User: The target is a PIN domain protein from Prevotellaceae.

Target sequence: MKNVLIDTNVILDFLMKREGFFEDARNVLALGYNKCYTLYLSSLSFSNIAYIARKKYTGDALYECFSEIRELVNVSSVNEVEVDSAIKLRSKDFEDALQYYSAKSVKADYIITRNTNDFTYSDIKVLTPREFTSLYL

Starting binder: GKYKEFRELSEKMSEEQYLKMLEEAKKFAKRYEEKTGKKIFGSPEELIEAIKNGEYNEKLERQIRVYLMMLIFSLDEEEIKEAIEVAKSILGLN

Computed backbone of the complex, before any changes:
């Protein structure tokens, strides 16, 4: 069973039905839900979702949304070791570095993101949602 | 939640009940295409044809379940509630 981390934008593509991106994100989530692989979302991503989607998900709707996401994904941690590692990496995007080390903490086989160039330092294979789901379709 | 509820119902379906559910799924898939101009992954017609051709097995059952969850993940909340009620009716759960 493969371990797969999705970046924050992939889950947002699904939640916000982002034009041009929703269907590929939907396919990643639904295949994971059918147990084709084990999906992870970093704990950091929940904070980002709360902020980015704050106008769509107000009050209790946010927590209902989080409960639904938790049915779809497992959580990968961002602890001291991930923070320290991301600091030492000195990449251009600290948030992406945190997600990368979070993926390592669950021994992820894949990181799924729309922007594979944001993870050029990764020793974990990085694919777009469409590239990844093509392995299963 | 609503995704779990539908999945649990679909996991109880017999071959004949999957055929009925796929026939109903055509309606949801057509609405999605009319609203978005995009198709849901796969085709209920192809899955229906495979059942009618005597090709039902574990692999086809898994393909049907994948298609149905792709459909559910495409629907809005009210449509998911409708699909759950259809699934319950097919199972005789009223």
């Amino acid at each position: 069973m493969k371990n797969v981390l999705i970046d924050t934008n992939v889950i947002l593509d699904f939640l916000m039905k982002r034009e041009g991106f929703f269907e590929d994100a939907r396919n990643v989530l639904a295949l994971g839900y059918n147990k084709c692989y084990t999906l992870y979302l970093s704990s950091l991503s929940f904070s980002n979702i709360a902020y980015i989607a704050r106008k769509k998900y107000t009050g209790d709707a946010l927590y209902e949304c989080f409960s639904e996401i938790r049915e779809l994904v497992n959580v990968s941690s961002v602890n001291e070791v991930e923070v320290d590692s991301a600091i030492k990496l000195r990449s251009k995007d600290f948030e992406d570095a945190l997600q990368y080390y979070s993926a390592k903490s669950v021994k992820a086989d894949y990181i799924i993101t729309r922007n594979t160039n944001d993870f050029t330092y990764s020793d974990i294979k990085v694919l777009t949602p469409r590239e990844f789901t093509s392995l299963y379709l | 939640g609503k995704y779990k509820e539908f999945r649990e119902l679909s996991e109880k379906m017999s071959e004949e009940q999957y055929l009925k559910m796929l026939e109903e799924a055509k309606k949801f898939a057509k609405r999605y295409e009319e609203k978005t101009g995009k198709k849901i992954f796969g085709s209920p017609e192809e899955l229906i044809e495979a059942i009618k051709n005597g090709e039902y097995n574990e692999k086809l059952e898994r393909q049907i379940r994948v298609y149905l969850m792709m459909l559910i993940f495409s629907l809005d909340e009210e449509e998911i509630k409708e699909a759950i009620e259809v699934a319950k009716s097919i199972l005789g759960l009223n």

All structures here, and all verdicts on whether an edit strengthens, weakens or maintains binding, come from computation rather than measurement.

In the first round, what does Y32L+F41N+F73K do to the binder?

Advisor: It underperforms the starting design in silico by a wide margin. Originally, binder Y32 hydrogen-bonds to target E23, F41 rests against target L137, and F73 nestles among target F14, R26, L29, A30, Y33 and L72. The variant cannot be placed reliably on the target. A charged lysine in that largely nonpolar pocket is a plausible cause, though the three edits cannot be separated. The starting design remains the template.

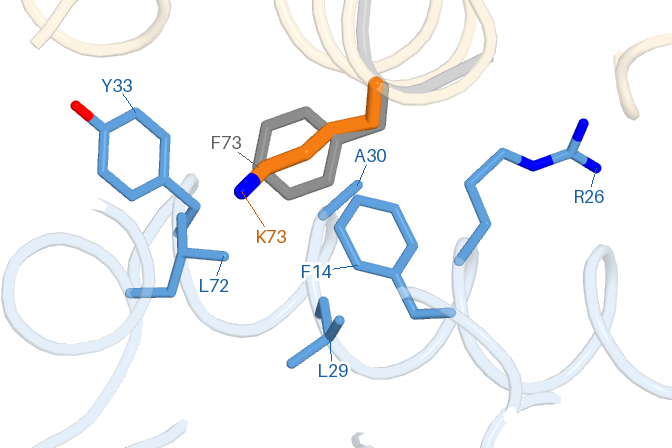
F73K, with the variant laid onto the earlier pose, near target F14, R26, L29, A30, Y33 and L72 (old side chain gray, new orange, target residues blue). Throughout, dashed lines are the polar contacts of just the one model drawn; the discussion ignores those that don't recur across predictions.

User: What about M70I, in the binder's fourth helix?

Advisor: Predicted affinity is much higher, and this becomes the template. The methionine lay against target N27, A30 and L31, whereas isoleucine leans on target R26. Binder M69 also picks up target A30, while V66 leaves target N34. A shorter, branched side chain may let the helix seat more snugly.

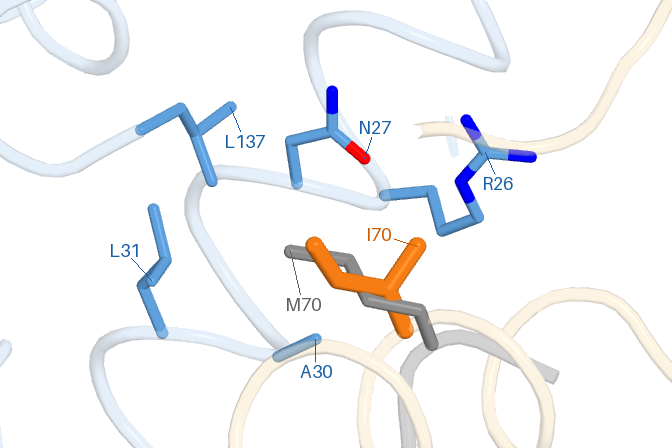
M70I beside target R26, N27, A30, L31 and L137.

User: How does R62M, in the same helix, fare?

Advisor: It is predicted to be deleterious, so the template stays. The arginine had no lasting contact with the target, while methionine reaches target N34 and K35, and binder V66 regains N34. A backbone hydrogen bond to target E71 shifts from binder K4 to G1. These contacts do not explain the loss, and show that touching more of the target need not help.

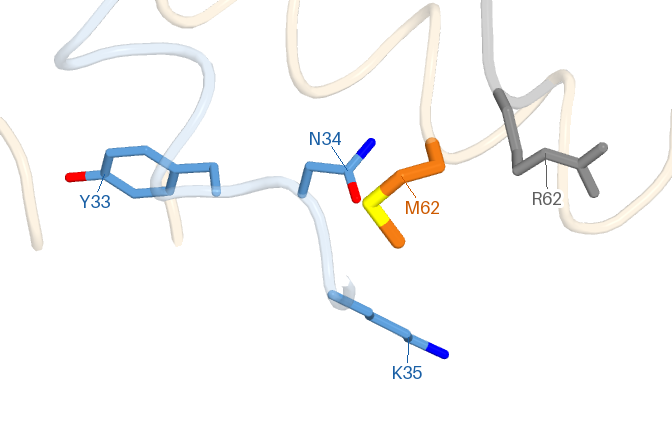
R62M near target Y33, N34 and K35.

User: And R7K+F41L+V66R?

Advisor: Predicted affinity is far lower, and the edits are dropped. In the binder's first helix, K7 still lies on target Y33 but lacks the arginine's hydrogen bond to that residue's backbone. L41 keeps the contact with target L137. R66 touches target L31, as valine did, and adds a hydrogen bond to the backbone of target Y136. However, binder Y3 loses target L72 and M69 loses target A30, suggesting that the combination disturbs the nonpolar packing.

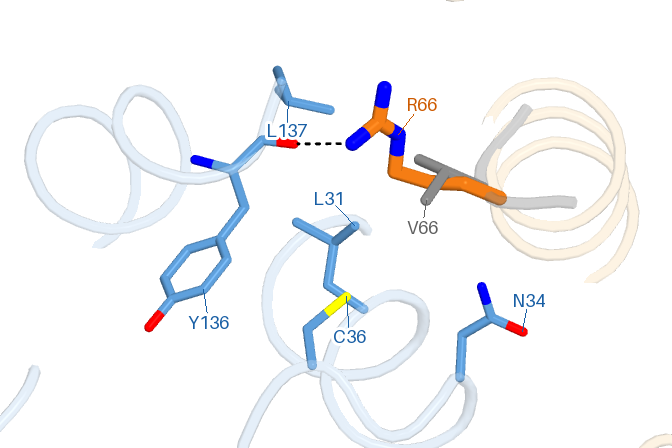
V66R among target L31, N34, C36, Y136 and L137.

User: What happens with E11D+F41L+M69V?

Advisor: The variant strongly underperforms the template in silico and is set aside. The binder adopts a different pose. M69 sat on target A30, Y33 and N34, but V69 meets target E68, E71 and L72. L41 spreads from target L137 onto N27, A30 and L31, and D11 loses the glutamate's faint contact with target K35. Methionine's reach may help hold the original pose, although its role is not isolated.

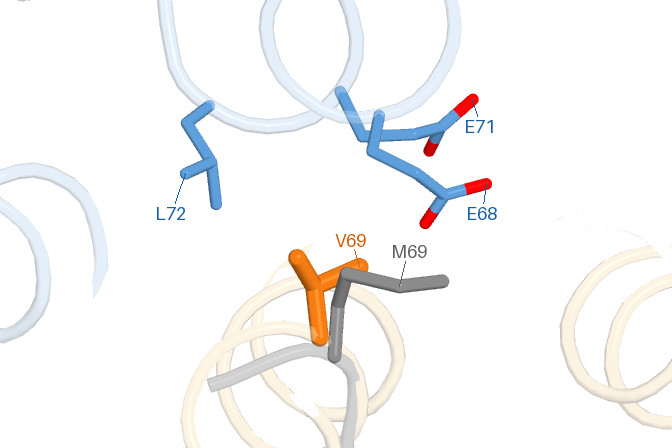
M69V, with the old binder laid onto the new pose, near target E68, E71 and L72.

User: What does Y32W do in the binder's second helix?

Advisor: It is predicted to be neutral, and the template keeps its tyrosine. The hydrogen bond to target E23 disappears, and tryptophan only grazes target F22, E23 and R26. That bond therefore seems dispensable, at least when another large aromatic residue fills the position.

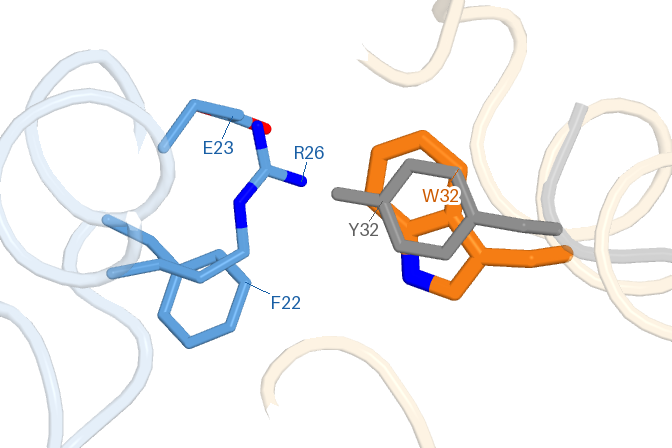
Y32W beside target F22, E23 and R26.

User: And Y3M, near the binder's N-terminus?

Advisor: Predicted affinity is lower, so Y3 stays. In this comparison the tyrosine contacts target Y33, E68, E71 and L72 and hydrogen-bonds to E68. Methionine retains only Y33, and the salt bridge from binder K2 to target E68 goes too. A broad ring with a polar tip appears better suited to this mixed nonpolar and acidic patch.

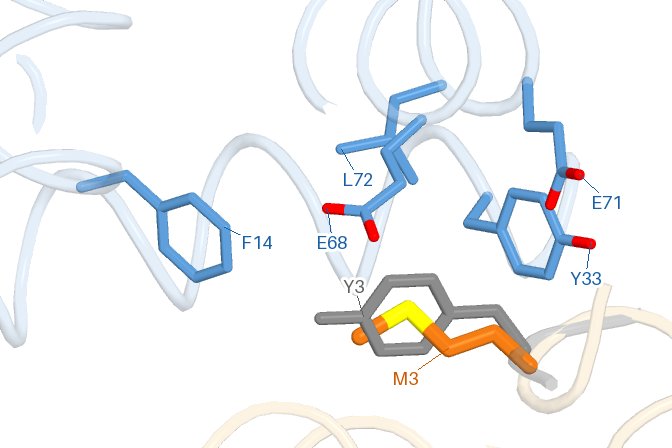
Y3M near target F14, Y33, E68, E71 and L72.

User: How does R7K+I70M+F73L compare with the template?

Advisor: It underperforms in silico and is not kept. K7 again lacks the hydrogen bond to the backbone of target Y33, and M70 moves from target R26 to N27 and A30. L73 keeps most of the pocket but misses target Y33, with which binder Y3 and K4 also lose contact. Undoing M70I probably contributes, so the cost of the leucine itself is uncertain.

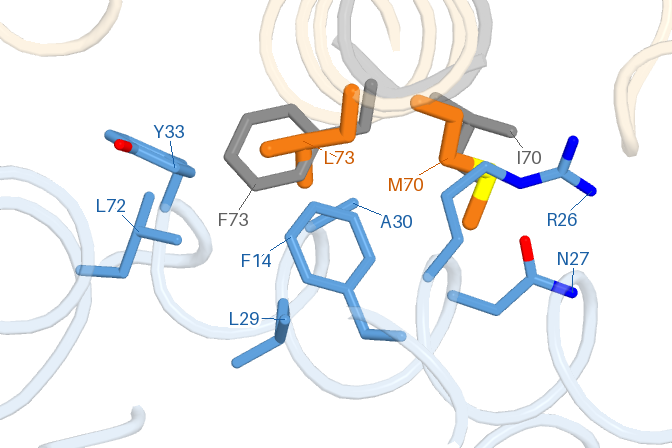
F73L and I70M among target F14, R26, N27, L29, A30, Y33 and L72.

User: What about R7K+F41P+R65K?

Advisor: This set is predicted to be beneficial and becomes the template. K7 stays on target Y33, giving up the backbone hydrogen bond but also the arginine's closeness to positively charged target K35. Loop residue P41 only skims target R26, N27 and L137, where phenylalanine rested on L137. K65 brushes target N34 much as arginine did, and binder I70 gains target A30.

Less repulsion, a stiffer loop or better seating of I70 could each help. No edit can take the credit alone, and R7K has also appeared in two losing sets.

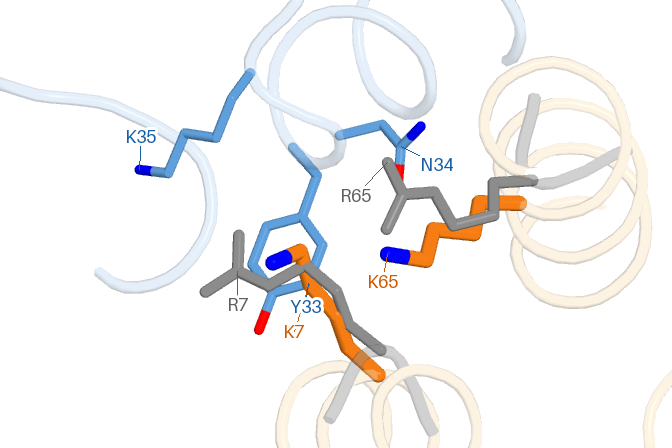
R7K and R65K near target Y33, N34 and K35.

User: What comes of K4R+K65R+I70K?

Advisor: Predicted affinity falls sharply, leaving the template unchanged. R4 keeps the backbone hydrogen bond to target Y33 and adds contact with target E71, while R65 gains a backbone hydrogen bond to target N34. K70 trades target R26 for N27, keeping A30, and binder Y3 loses target L72. Putting a positive charge near target R26, where isoleucine offered a nonpolar surface, may outweigh the added contacts.

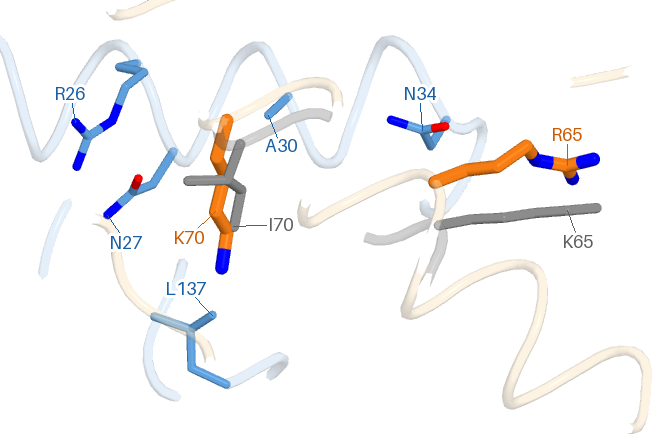
I70K and K65R beside target R26, N27, A30, N34 and L137.

User: And Y3L+K7F+P41H?

Advisor: The combination is predicted to be strongly deleterious and is discarded. L3 hardly reaches target Y33 and L72, both of which tyrosine covered. F7 lies on target Y33 and adds N34, and H41 settles against target L137. Binder K2 loses its salt bridge to target E68, and I70 loses target A30. The result agrees with Y3M in suggesting that position 3 needs its ring, though the other edits may share the blame.

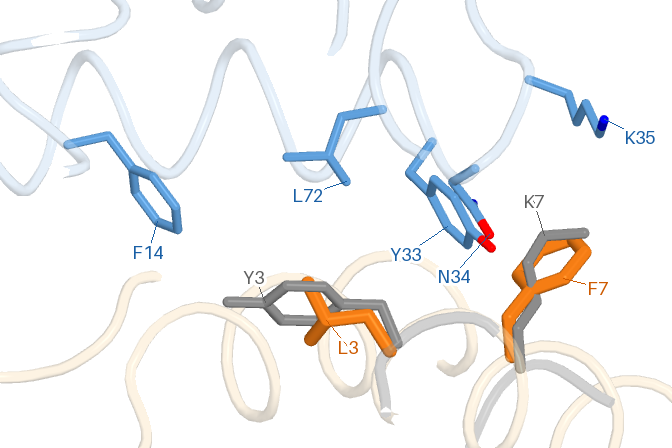
K7F and Y3L near target F14, Y33, N34, K35 and L72.

User: How about Y32H+F73M+L75G?

Advisor: It underperforms heavily in silico, so the template holds. H32 lacks the hydrogen bond to target E23, and G75, in a loop, loses the leucine's light touch on target K17. M73 reaches the same pocket residues as phenylalanine, yet binder Y3 and K4 both come away from target Y33. A flexible chain may support this pocket less well than a flat ring, and glycine may loosen the end of the helix.

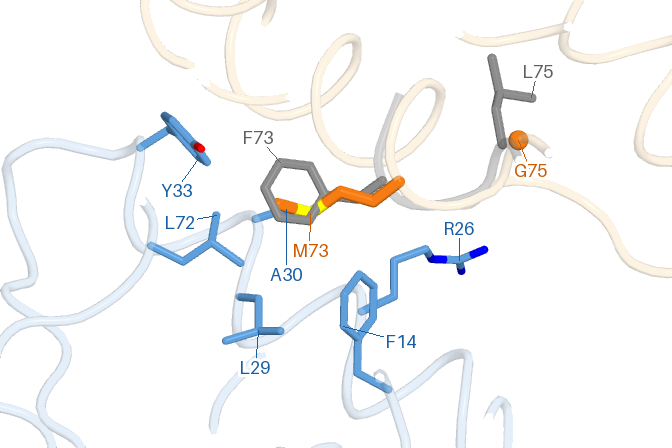
F73M and L75G, with target F14, R26, L29, A30, Y33 and L72.

User: What is the result for G1K+K65R+I70M?

Advisor: Predicted affinity is lower, and none of these is carried forward. K1 keeps the backbone hydrogen bond to target E71, and R65, like lysine, only brushes target N34. M70 leaves target R26 for its original partners, N27, A30 and L31, while binder Y32 loses its bond to target E23. Since M70I helped by itself, its reversal is the likeliest cause.

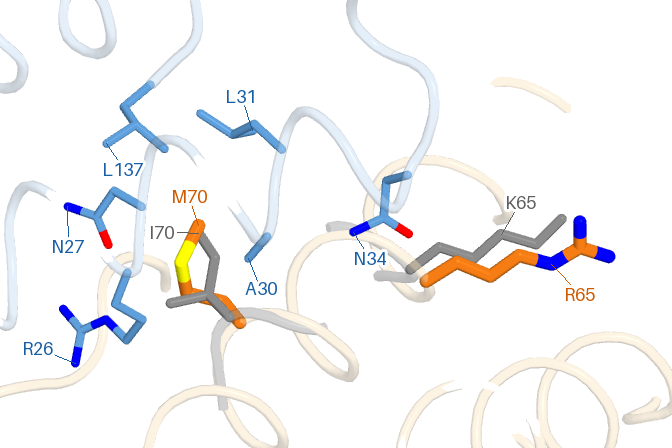
I70M and K65R beside target R26, N27, A30, L31, N34 and L137.

User: And G1R+K2N+K7F?

Advisor: It performs about level with the template in silico and is not adopted. N2 gives up the salt bridge to target E68, but R1 forms one instead, while losing the backbone bond to target E71 and approaching positively charged target K17. F7 keeps target Y33 and adds K35. The charge pairing seems transferable between neighbors, and phenylalanine at position 7 is tolerated in this company.

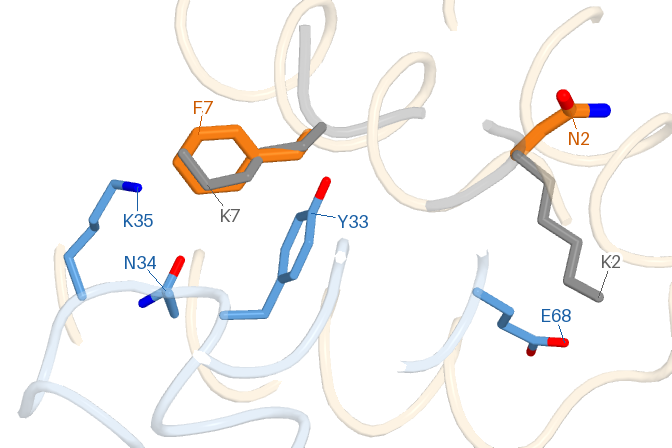
K7F and K2N near target Y33, N34, K35 and E68.

User: What does K38H+V66T+F73I do?

Advisor: The predicted effect is severely deleterious, so the template stands. Loop residue H38 still touches target E23 but lacks the lysine's salt bridge, and binder Y32 loses its bond to E23 as well. T66, like valine, makes only glancing contact. I73 keeps target F14, R26, L29 and A30 but misses Y33 and L72, and binder Y3 and K4 also lose Y33. An underfilled pocket and weaker pairing with E23 may both contribute.

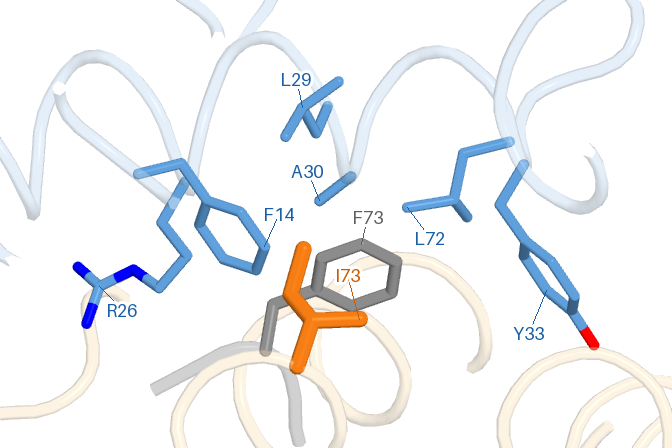
F73I among target F14, R26, L29, A30, Y33 and L72.

User: How does K2P+V66N+F73A turn out?

Advisor: Predicted affinity is far below the template's, and the set is rejected. P2 loses the salt bridge to target E68. N66 packs against target L31 and Y136 and hydrogen-bonds to target N34 and the Y136 backbone. However, A73 touches only target R26, and binder Y3 loses target L72. The new polar bonds apparently cannot make up for an emptied pocket and a lost charge pair.

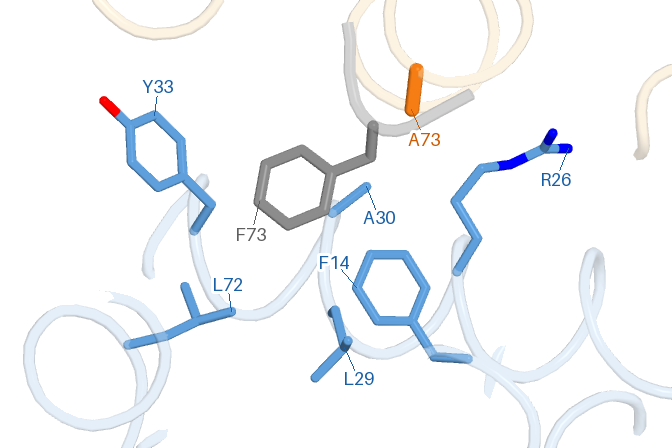
F73A with target F14, R26, L29, A30, Y33 and L72.

User: Which design is best overall, and what does this target want from a binder?

Advisor: The best carries R7K+F41P+R65K+M70I. It greatly outperforms the starting design in silico, and its interface is modelled with confidence.

Final binder: GKYKEFKELSEKMSEEQYLKMLEEAKKFAKRYEEKTGKKIPGSPEELIEAIKNGEYNEKLERQIKVYLMILIFSLDEEEIKEAIEVAKSILGLN

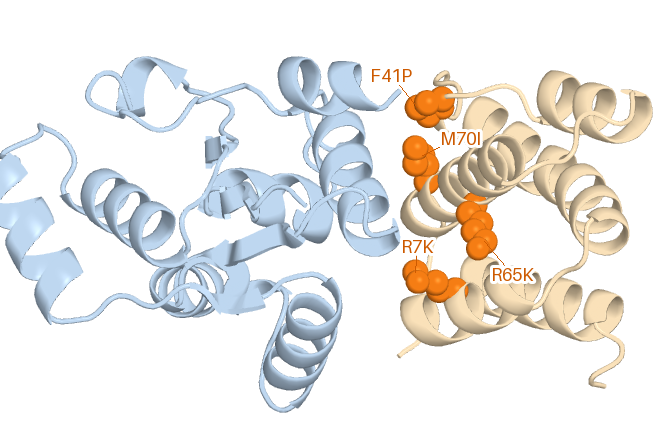
The whole final complex, with the target pale blue, the binder pale orange and side chains that differ from the start as orange spheres.

The predictions favor phenylalanine at binder position 73, filling the pocket of target F14, R26, L29, A30, Y33 and L72. Every replacement lost ground, though always alongside other edits. Single edits give firmer support for isoleucine at 70, against target R26 and A30, and tyrosine at 3, against target Y33 and L72.

Around that core, the best design keeps binder M69, K7 and the K4 backbone on target Y33, the G1 backbone bonded to target E71, and S74 bonded to target R26. Positive side chains pair with the acidic edges: binder K2 with target E68, and K38 with target E23. Binder position 32 accepts tyrosine or tryptophan, while P41 and K65 are supported only jointly with K7.

The predictions argue against lysine at 70 or 73, shrinking the rings at 3 or 73, and methionine at 62 or 70. Extra peripheral contacts, such as hydrogen bonds from position 66, did not rescue designs whose central packing had weakened.